The binder covered a largely helical surface of a DinB-like domain-containing protein from the Bacteroidota/Chlorobiota group. This surface comprised a proline- and tyrosine-rich stretch near the N-terminus, a cluster of histidines and a basic edge.

Target sequence: MQKPSKDEYNPYYQHYIDLVPDGNFETVFTDNSIQTIHFFENITTEKHDFRYQPGKWSVKEVLMHIIDTERVMSYRTLVAARGDSNTPLPSFDEDGYANNVDVSHRTMNDLLDEFKAVRSATEKLVKNLTAAQVKFKANAVTHPITACALSYIMIGHINHHINVLKERYL

Starting 73-residue minibinder: GLARYRAELDPDSPEYREIVRRVREVAADPDSDKGVAAKNILKLLEPDALPSLTDGELLAIFDFARRFAGYEI

Backbone model:
């Protein structure tokens, strides 16, 4: 799997595509899983509910957003990989989802267990796609999207949020 | 249609100025996913980029402006 062409994703995902390291994609994806888990495991307990400003997400809420986003992107990946060019795949309301989740009663370890379960399913789906299947164009309503692009977006999206956590929270 | 969208992205038009203004407001929070997307959309809105916009890029600009920046056509 190579980096997607610009016709495979909506331009507003470009930042995430740009954050994916060069290299063998299977290795990049596996490293992202390991590095993400390691990063969150090493955040001190005192920071788990920290927000760097009023109205910003806590560290736990950022992780929950990563989990929600991967579930959505993984569903879109399935649709594209099955050659379904008809089912509309509209954007989802990220702020609305974050506002309607309550992670205050969940530990970081509990959320990481959920991330691991979701990522494990994503890895099985993505790892077993053929060269043809990763290039099928699904209907993202205003733009085509491929499983190739979605796989890159999932990695870059996590990398973006880890960068924000490092820069503003830690 | 697309012809209407291209007409609204004339850099001398009030429509273009309003779209750019609204997208810049969203881009003011670069930590958020919406802010990241807004910064990418602003690159497409640069006057030098407008003549080479694909139909997909044009649709992405107006889709973003409507859903995330409150712009109405």
């Amino acid at each position: 799997m190579q980096k997607p062409s610009k016709d495979e994703y909506n331009p507003y995902y470009q930042h995430y595509i740009d954050l994916v390291p060069d290299g063998n994609f299977e290795t990049v994806f596996t490293d992202n899983s390991i590095q993400t888990i390691h990063f969150f495991e090493n955040i001190t307990t005192e920071k788990h509910d920290f927000r760097y400003q009023p109205g910003k997400w806590s560290v736990k809420e950022v992780l929950m957003h990563i989990i929600d986003t991967e579930r959505v992107m993984s569903y879109r990946t399935l649709v594209a990989a099955r050659g379904d060019s008809n089912t509309p795949l509209p954007s989802f309301d990220e702020d609305g989802y974050a506002n309607n989740v309550d992670v205050s009663h969940r530990t970081m370890n509990d959320l990481l267990d959920e991330f691991k379960a979701v990522r494990s399913a994503t890895e099985k789906l993505v790892k077993n796609l053929t060269a043809a299947q990763v290039k099928f164009k699904a209907n993202a309503v205003t733009h085509p999207i491929t499983a190739c692009a979605l796989s890159y977006i999932m990695i870059g999206h996590i990398n973006h949020h880890i960068n924000v956590l490092k820069e503003r929270y830690l | 249609g697309l012809a209407r969208y291209r007409a609204e992205l004339d850099p001398d038009s009030p429509e273009y100025r309003e779209i750019v203004r609204r997208v810049r407001e969203v881009a003011a929070d670069p930590d958020s996913d919406k802010g990241v997307a807004a910064k990418n959309i602003l690159k497409l809105l640069e006057p030098d980029a407008l003549p080479s916009l694909t139909d997909g890029e044009l649709l992405a600009i107006f889709d973003f402006a409507r859903r995330f920046a409150g712009y109405e056509i």

All structures and binding outcomes described here were computed, and none was measured. Each mutant was made from the incumbent, the best design up to that point. Mutated residues belong to the binder, and the partners they contacted belong to the target.

The first mutant combined D31N, D33Y and D63T. Loop residue Asp31 had formed a hydrogen bond with Tyr52 and a salt bridge with Arg168. Asp33, in helix 3, had hydrogen-bonded to Tyr16, His65, His157 and His161, and Asp63, in helix 4, had rested against Thr142. These mutations sharply lowered predicted affinity. No reliable binding pose emerged, plausibly because asparagine lacked the charge and tyrosine was too bulky for the histidine cluster.

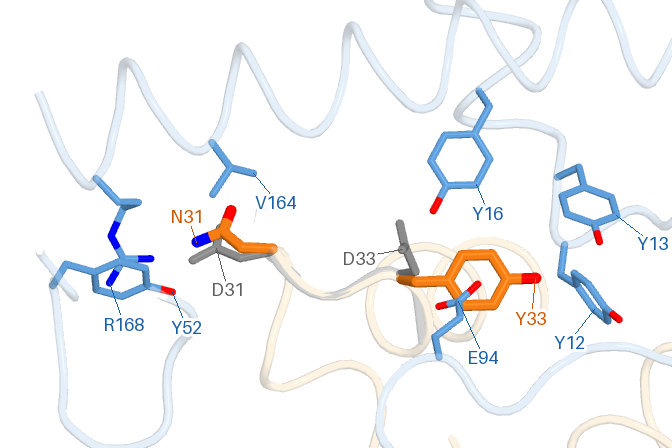
D33Y and D31N are overlaid on the earlier pose near target Tyr16, Tyr52 and Arg168, with old side chains gray, new ones orange and target residues blue. In every panel, a dashed line is a polar contact in that particular model; the discussion ignores those that don't recur across predictions.

D29Q, V36I and R67D replaced loop residue Asp29, which had paired with Lys56; Val36 of helix 3, which had nestled against His15, Tyr16 and His160; and Arg67 of helix 4, which had hydrogen-bonded to Ser91. The combination appeared highly detrimental to modelled binding. The binder could not be placed with confidence, and either the charge changes or crowding by isoleucine may have been responsible.

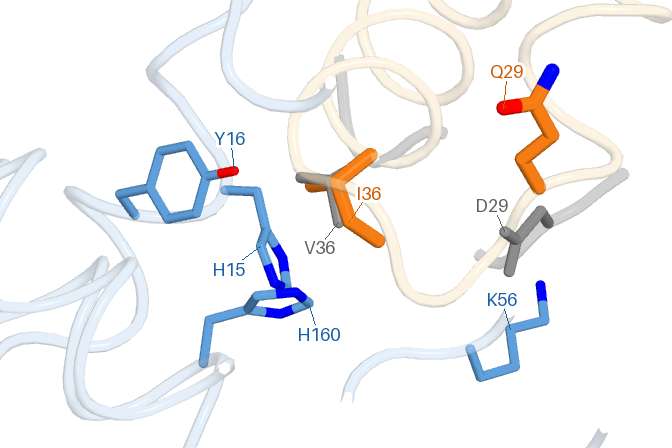
V36I and D29Q are shown with target His15, Tyr16, Lys56 and His160.

D29E, D31P and V36I altered the same valine and the aspartates that had paired with Lys56 and Arg168. Under these mutations, predicted binding was much worse, again without a dependable pose. Proline has neither a carboxylate nor a backbone amide hydrogen and may have disrupted the loop, although its effect was not isolated.

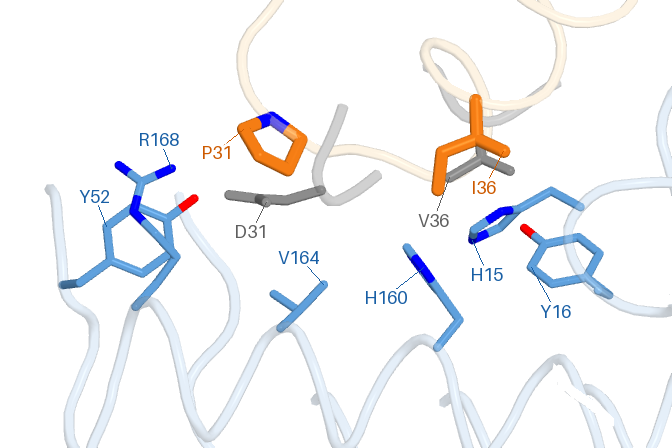
D31P and V36I appear with target His15, Tyr52, His160 and Arg168.

D31E lengthened the acid facing Tyr52 and Arg168, while E57L replaced a helix 4 residue that had grazed Pro11. The prediction pointed to a loss in affinity. Glu31 retained the aspartate's contacts and Leu57 settled against Pro11, so the contacts did not explain the decline.

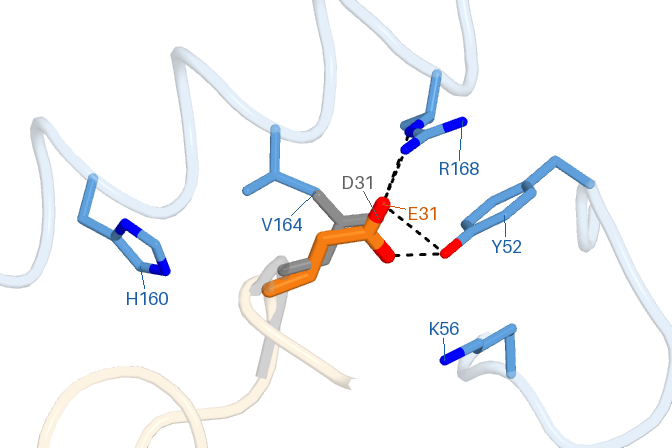
D31E is shown among target Tyr52, His160, Val164 and Arg168.

The next mutant carried D29Q, V36K and A37I, changing the partner of Lys56, the valine beside His15 and Tyr16, and a helix 3 alanine lying against Tyr12. It severely hurt computed binding. No credible complex formed, possibly because the larger side chains prevented helix 3 from seating.

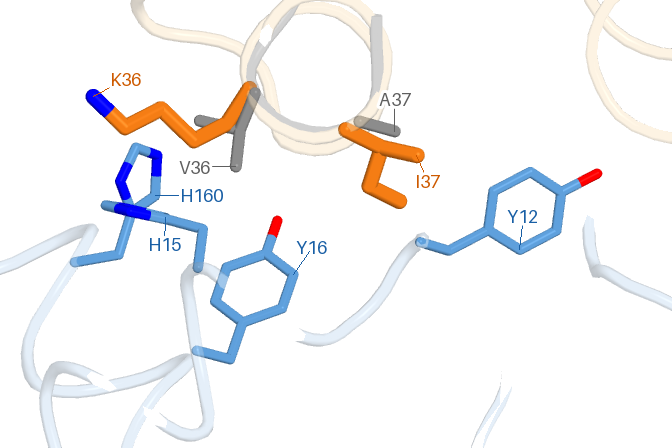
V36K and A37I are drawn with target Tyr12, His15, Tyr16 and His160.

N40S shortened a helix 3 residue that had contacted Tyr12 and hydrogen-bonded to its backbone, while E72R changed a loop residue with no persistent partner. Predicted binding went up, and this mutant displaced the starting design as the incumbent. Ser40 only brushed the target and Arg72 stayed free, but binder Phe68 now reached Tyr12. The smaller serine may have let the helices settle differently around that ring, though a contribution from E72R could not be excluded.

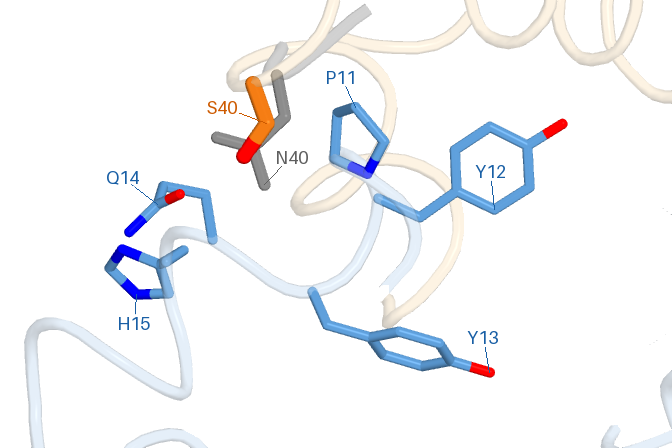
N40S is shown beside target Pro11, Tyr12, Gln14 and His15.

V36S removed the valine contacting His15, Tyr16 and His160, and G56D added a side chain at an unengaged helix 4 position. The pair lowered predicted affinity. Ser36 hydrogen-bonded to His15 but lost Tyr16 and His160, while Asp56 met His143. Binder Asp63, Phe64 and Phe68 also released Tyr12, suggesting that the new contacts did not compensate for a looser fit.

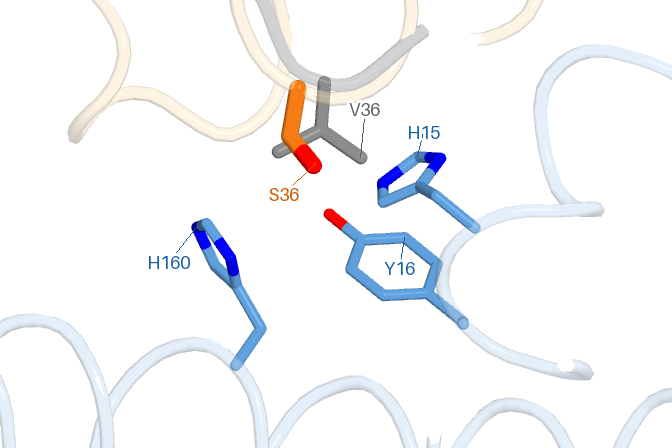
V36S appears with target His15, Tyr16 and His160.

P30E, K39G and R66Q replaced a loop proline that had lightly touched His160 and Arg168, along with residues in helices 3 and 4 that had no stable partners. The set appeared beneficial to modelled binding and was carried forward. Glu30 only skimmed His160 and the others remained unengaged, so direct contacts offered no explanation. A more negative binder may have suited the target's basic edge.

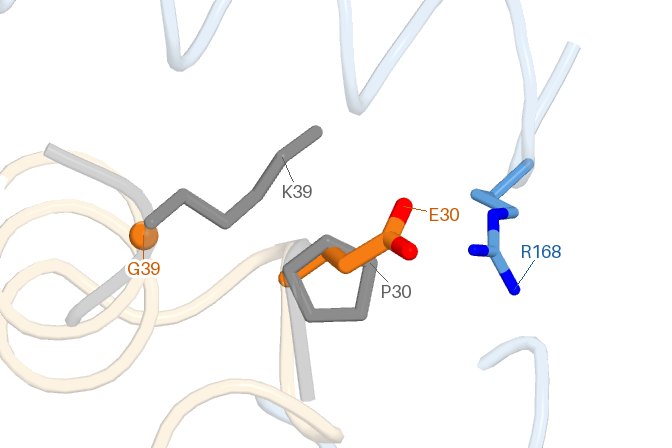
P30E and K39G are shown with target Arg168.

V36Y enlarged the valine beside His15, Tyr16 and His160, and D63N neutralized an aspartate that had contacted Thr142 and hydrogen-bonded to Tyr12. Under this pair, predicted binding was far worse. Tyr36 lost Tyr16, Asn63 lost the hydrogen bond, and binder Ile41 left Tyr12. Despite new contacts elsewhere, the aromatic ring was probably too large for its site.

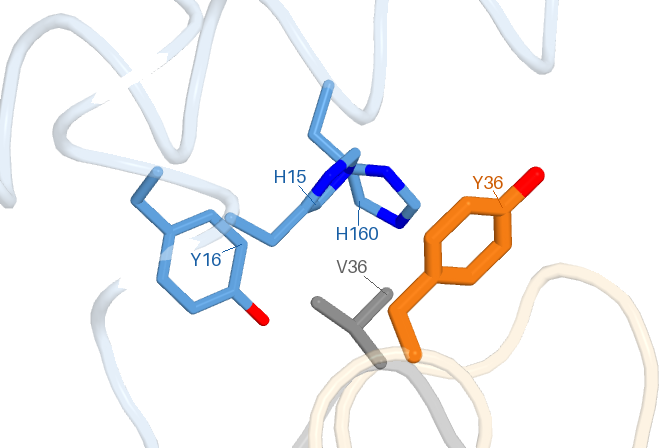
V36Y is drawn against target His15, Tyr16 and His160.

S40N restored the original asparagine at a lightly engaged position, L44R replaced a helix 3 leucine resting on Pro11, and R67F removed an arginine then only marginally touching Tyr12, Ser91 and Thr142. The prediction indicated a large loss in affinity. Asn40 regained its bond to the Tyr12 backbone, but Arg44 scarcely reached Pro11 and Phe67 found no partner. Weaker nonpolar packing at Pro11 was one plausible cause.

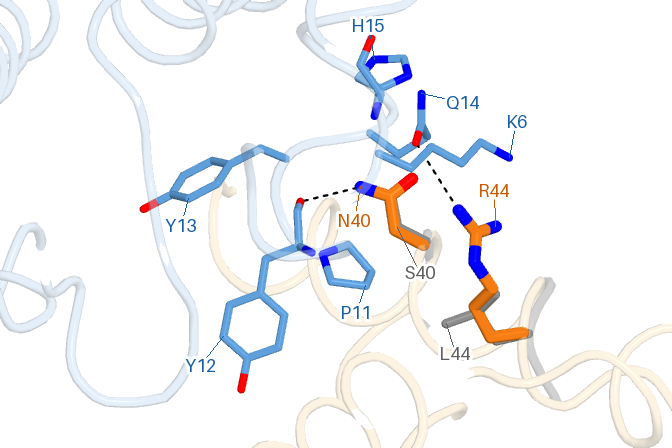
S40N and L44R appear with target Lys6, Pro11, Tyr12 and Gln14.

Another mutant combined D31Y, F64V and R67G. Asp31 had engaged Tyr52 and Arg168, Phe64 of helix 4 had held Tyr12 through packing and a backbone hydrogen bond, and Arg67 had made glancing contacts. The changes greatly hurt computed binding. Tyr31 hydrogen-bonded to Glu167 but gave up the Tyr52 bond and the salt bridge, while Val64 and Gly67 had no lasting contacts. Both the loop and helix 4 had probably lost anchorage.

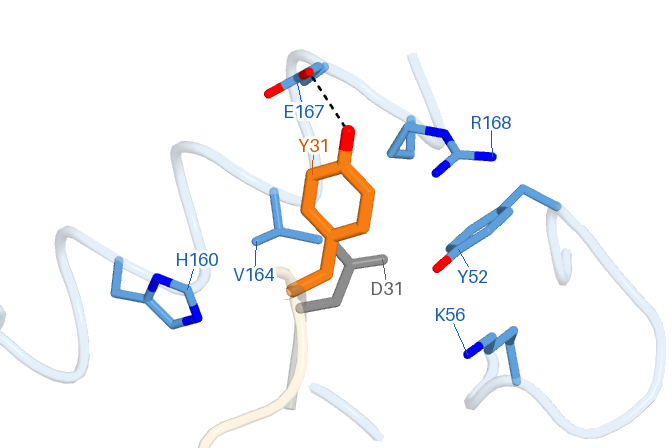
D31Y is shown with target Tyr52, Val164, Glu167 and Arg168.

D31E, D33Q and A60T changed the partner of Arg168, the aspartate in the histidine cluster, and a helix 4 alanine against Pro11. Predicted binding went down steeply. Gln33 kept a bond to Tyr16 but lost His65, His157 and His161. Glu31 switched its salt bridge to Lys56, leaving Arg168 to binder Glu30, and Thr60 contacted Pro11 and Tyr12 as binder Leu44 left Pro11. Loss of the histidine network was a likely contributor.

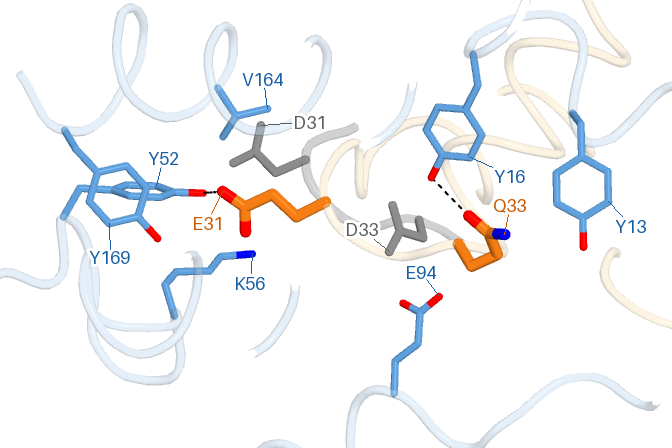
D31E and D33Q are drawn with target Tyr16, Tyr52, Lys56 and Glu94.

E30D, D31S and A60L altered the glutamate grazing His160, the aspartate paired with Arg168 and the alanine on Pro11. Together they markedly lowered predicted affinity. Ser31 preserved the hydrogen bonds, Asp30 took over the salt bridge, and Leu60 spread across Asn10, Pro11 and Tyr12. These contacts did not account for the result, although the charge may have been less well placed or the leucine too large.

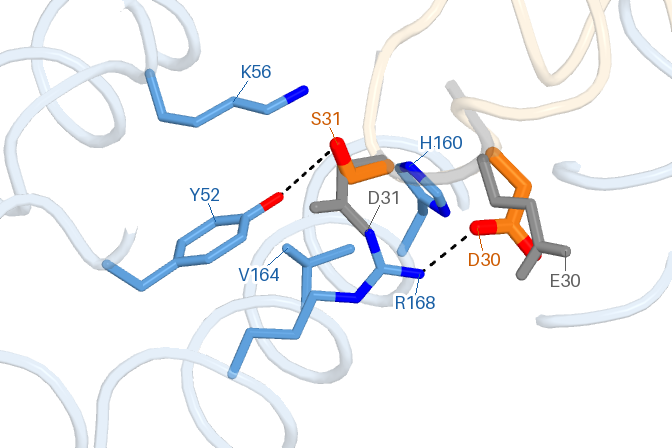
D31S and E30D appear with target Tyr52, Lys56, His160 and Arg168.

G1S and D10R, in loops, and L59I, in helix 4, all changed residues without sustained target contact. They appeared beneficial to modelled binding, and the mutant became the incumbent. Ser1 and Arg10 remained unengaged, Ile59 brushed Thr142, and binder Arg67 recovered its hydrogen bond to Ser91. A small adjustment of helix 4 was possible, but no single mutation could be credited.

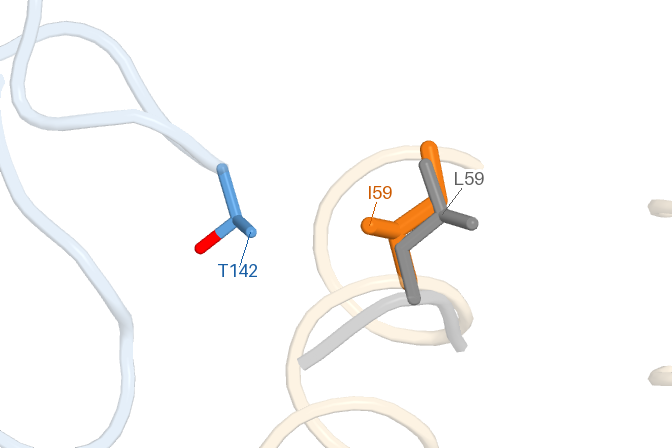
L59I is shown beside target Thr142.

E18R changed a noncontacting helix 2 residue, A37P the alanine against Tyr12, and I59E the isoleucine near Thr142. Under these mutations, predicted binding was much worse. Pro37 still contacted Tyr12, while Arg18 and Glu59 had no steady partners. With contacts so little changed, distortion of helix 3 by proline was a reasonable but untested explanation.

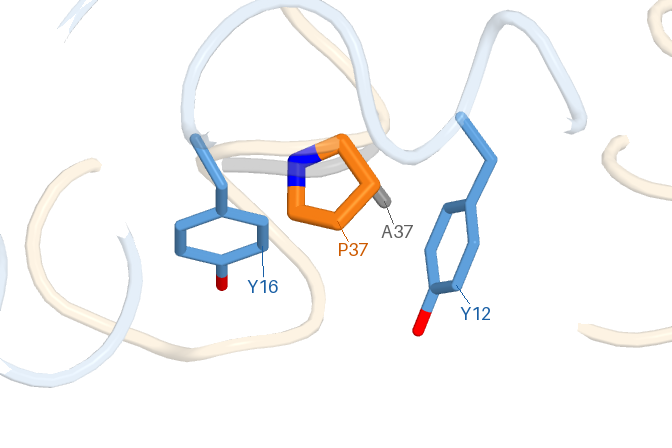
A37P is drawn with target Tyr12 and Tyr16.

A37S, L44R and E57D replaced the alanine on Tyr12, the leucine on Pro11 and the glutamate at the fringe of Pro11. The prediction suggested a loss in affinity. Ser37 added a hydrogen bond to the Tyr12 backbone, and Asp57 remained peripheral. Arg44 kept contact with Pro11 but approached Lys6, where charge repulsion may have outweighed the new bond.

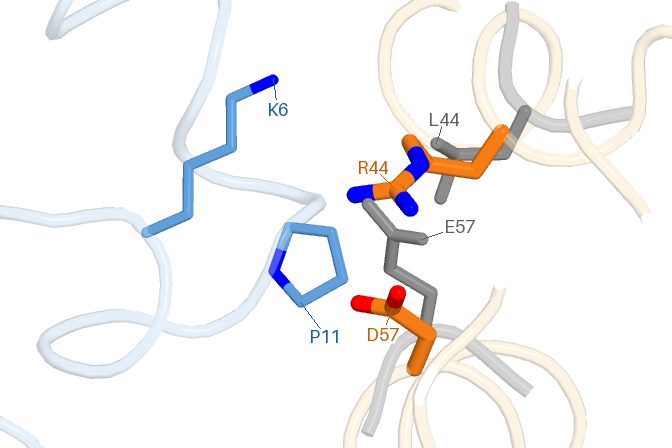
L44R and E57D appear with target Lys6 and Pro11.

The best design overall carried G1S, D10R, P30E, K39G, N40S, L59I, R66Q and E72R. Its interface was modelled with confidence, and its predicted binding was far better than that of the starting design.

Final sequence: SLARYRAELRPDSPEYREIVRRVREVAADEDSDKGVAAGSILKLLEPDALPSLTDGELIAIFDFAQRFAGYRI

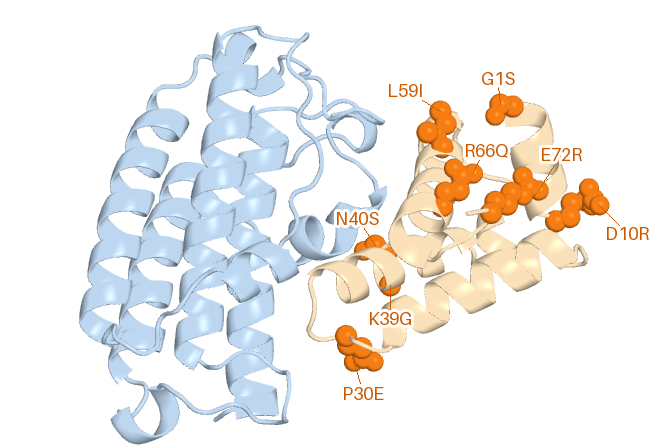
The final complex is shown with the target pale blue, the binder pale orange and side chains that differ from the start as orange spheres.

The predictions favored a binder that presented short acidic side chains to the polar part of this target: Asp33 to Tyr16 and the histidine cluster, Asp31 to Tyr52 and Arg168, and Asp29 to Lys56. They also favored aliphatic packing, with Val36 against His15, Tyr16 and His160, Ala37 and Ile41 against Tyr12, and Leu44 and Ala60 against Pro11. A small serine at binder position 40, Asp63 on Thr142 and Arg67 on Ser91 completed the interface.

Predicted gains came from mutants that left the acidic and aliphatic core intact. Although mutations were always tested in groups, the predictions argued against replacing binder Asp31, even with glutamate, or Asp33, and against larger or polar residues at positions 36, 37 and 60, proline within helix 3, and arginine at position 44.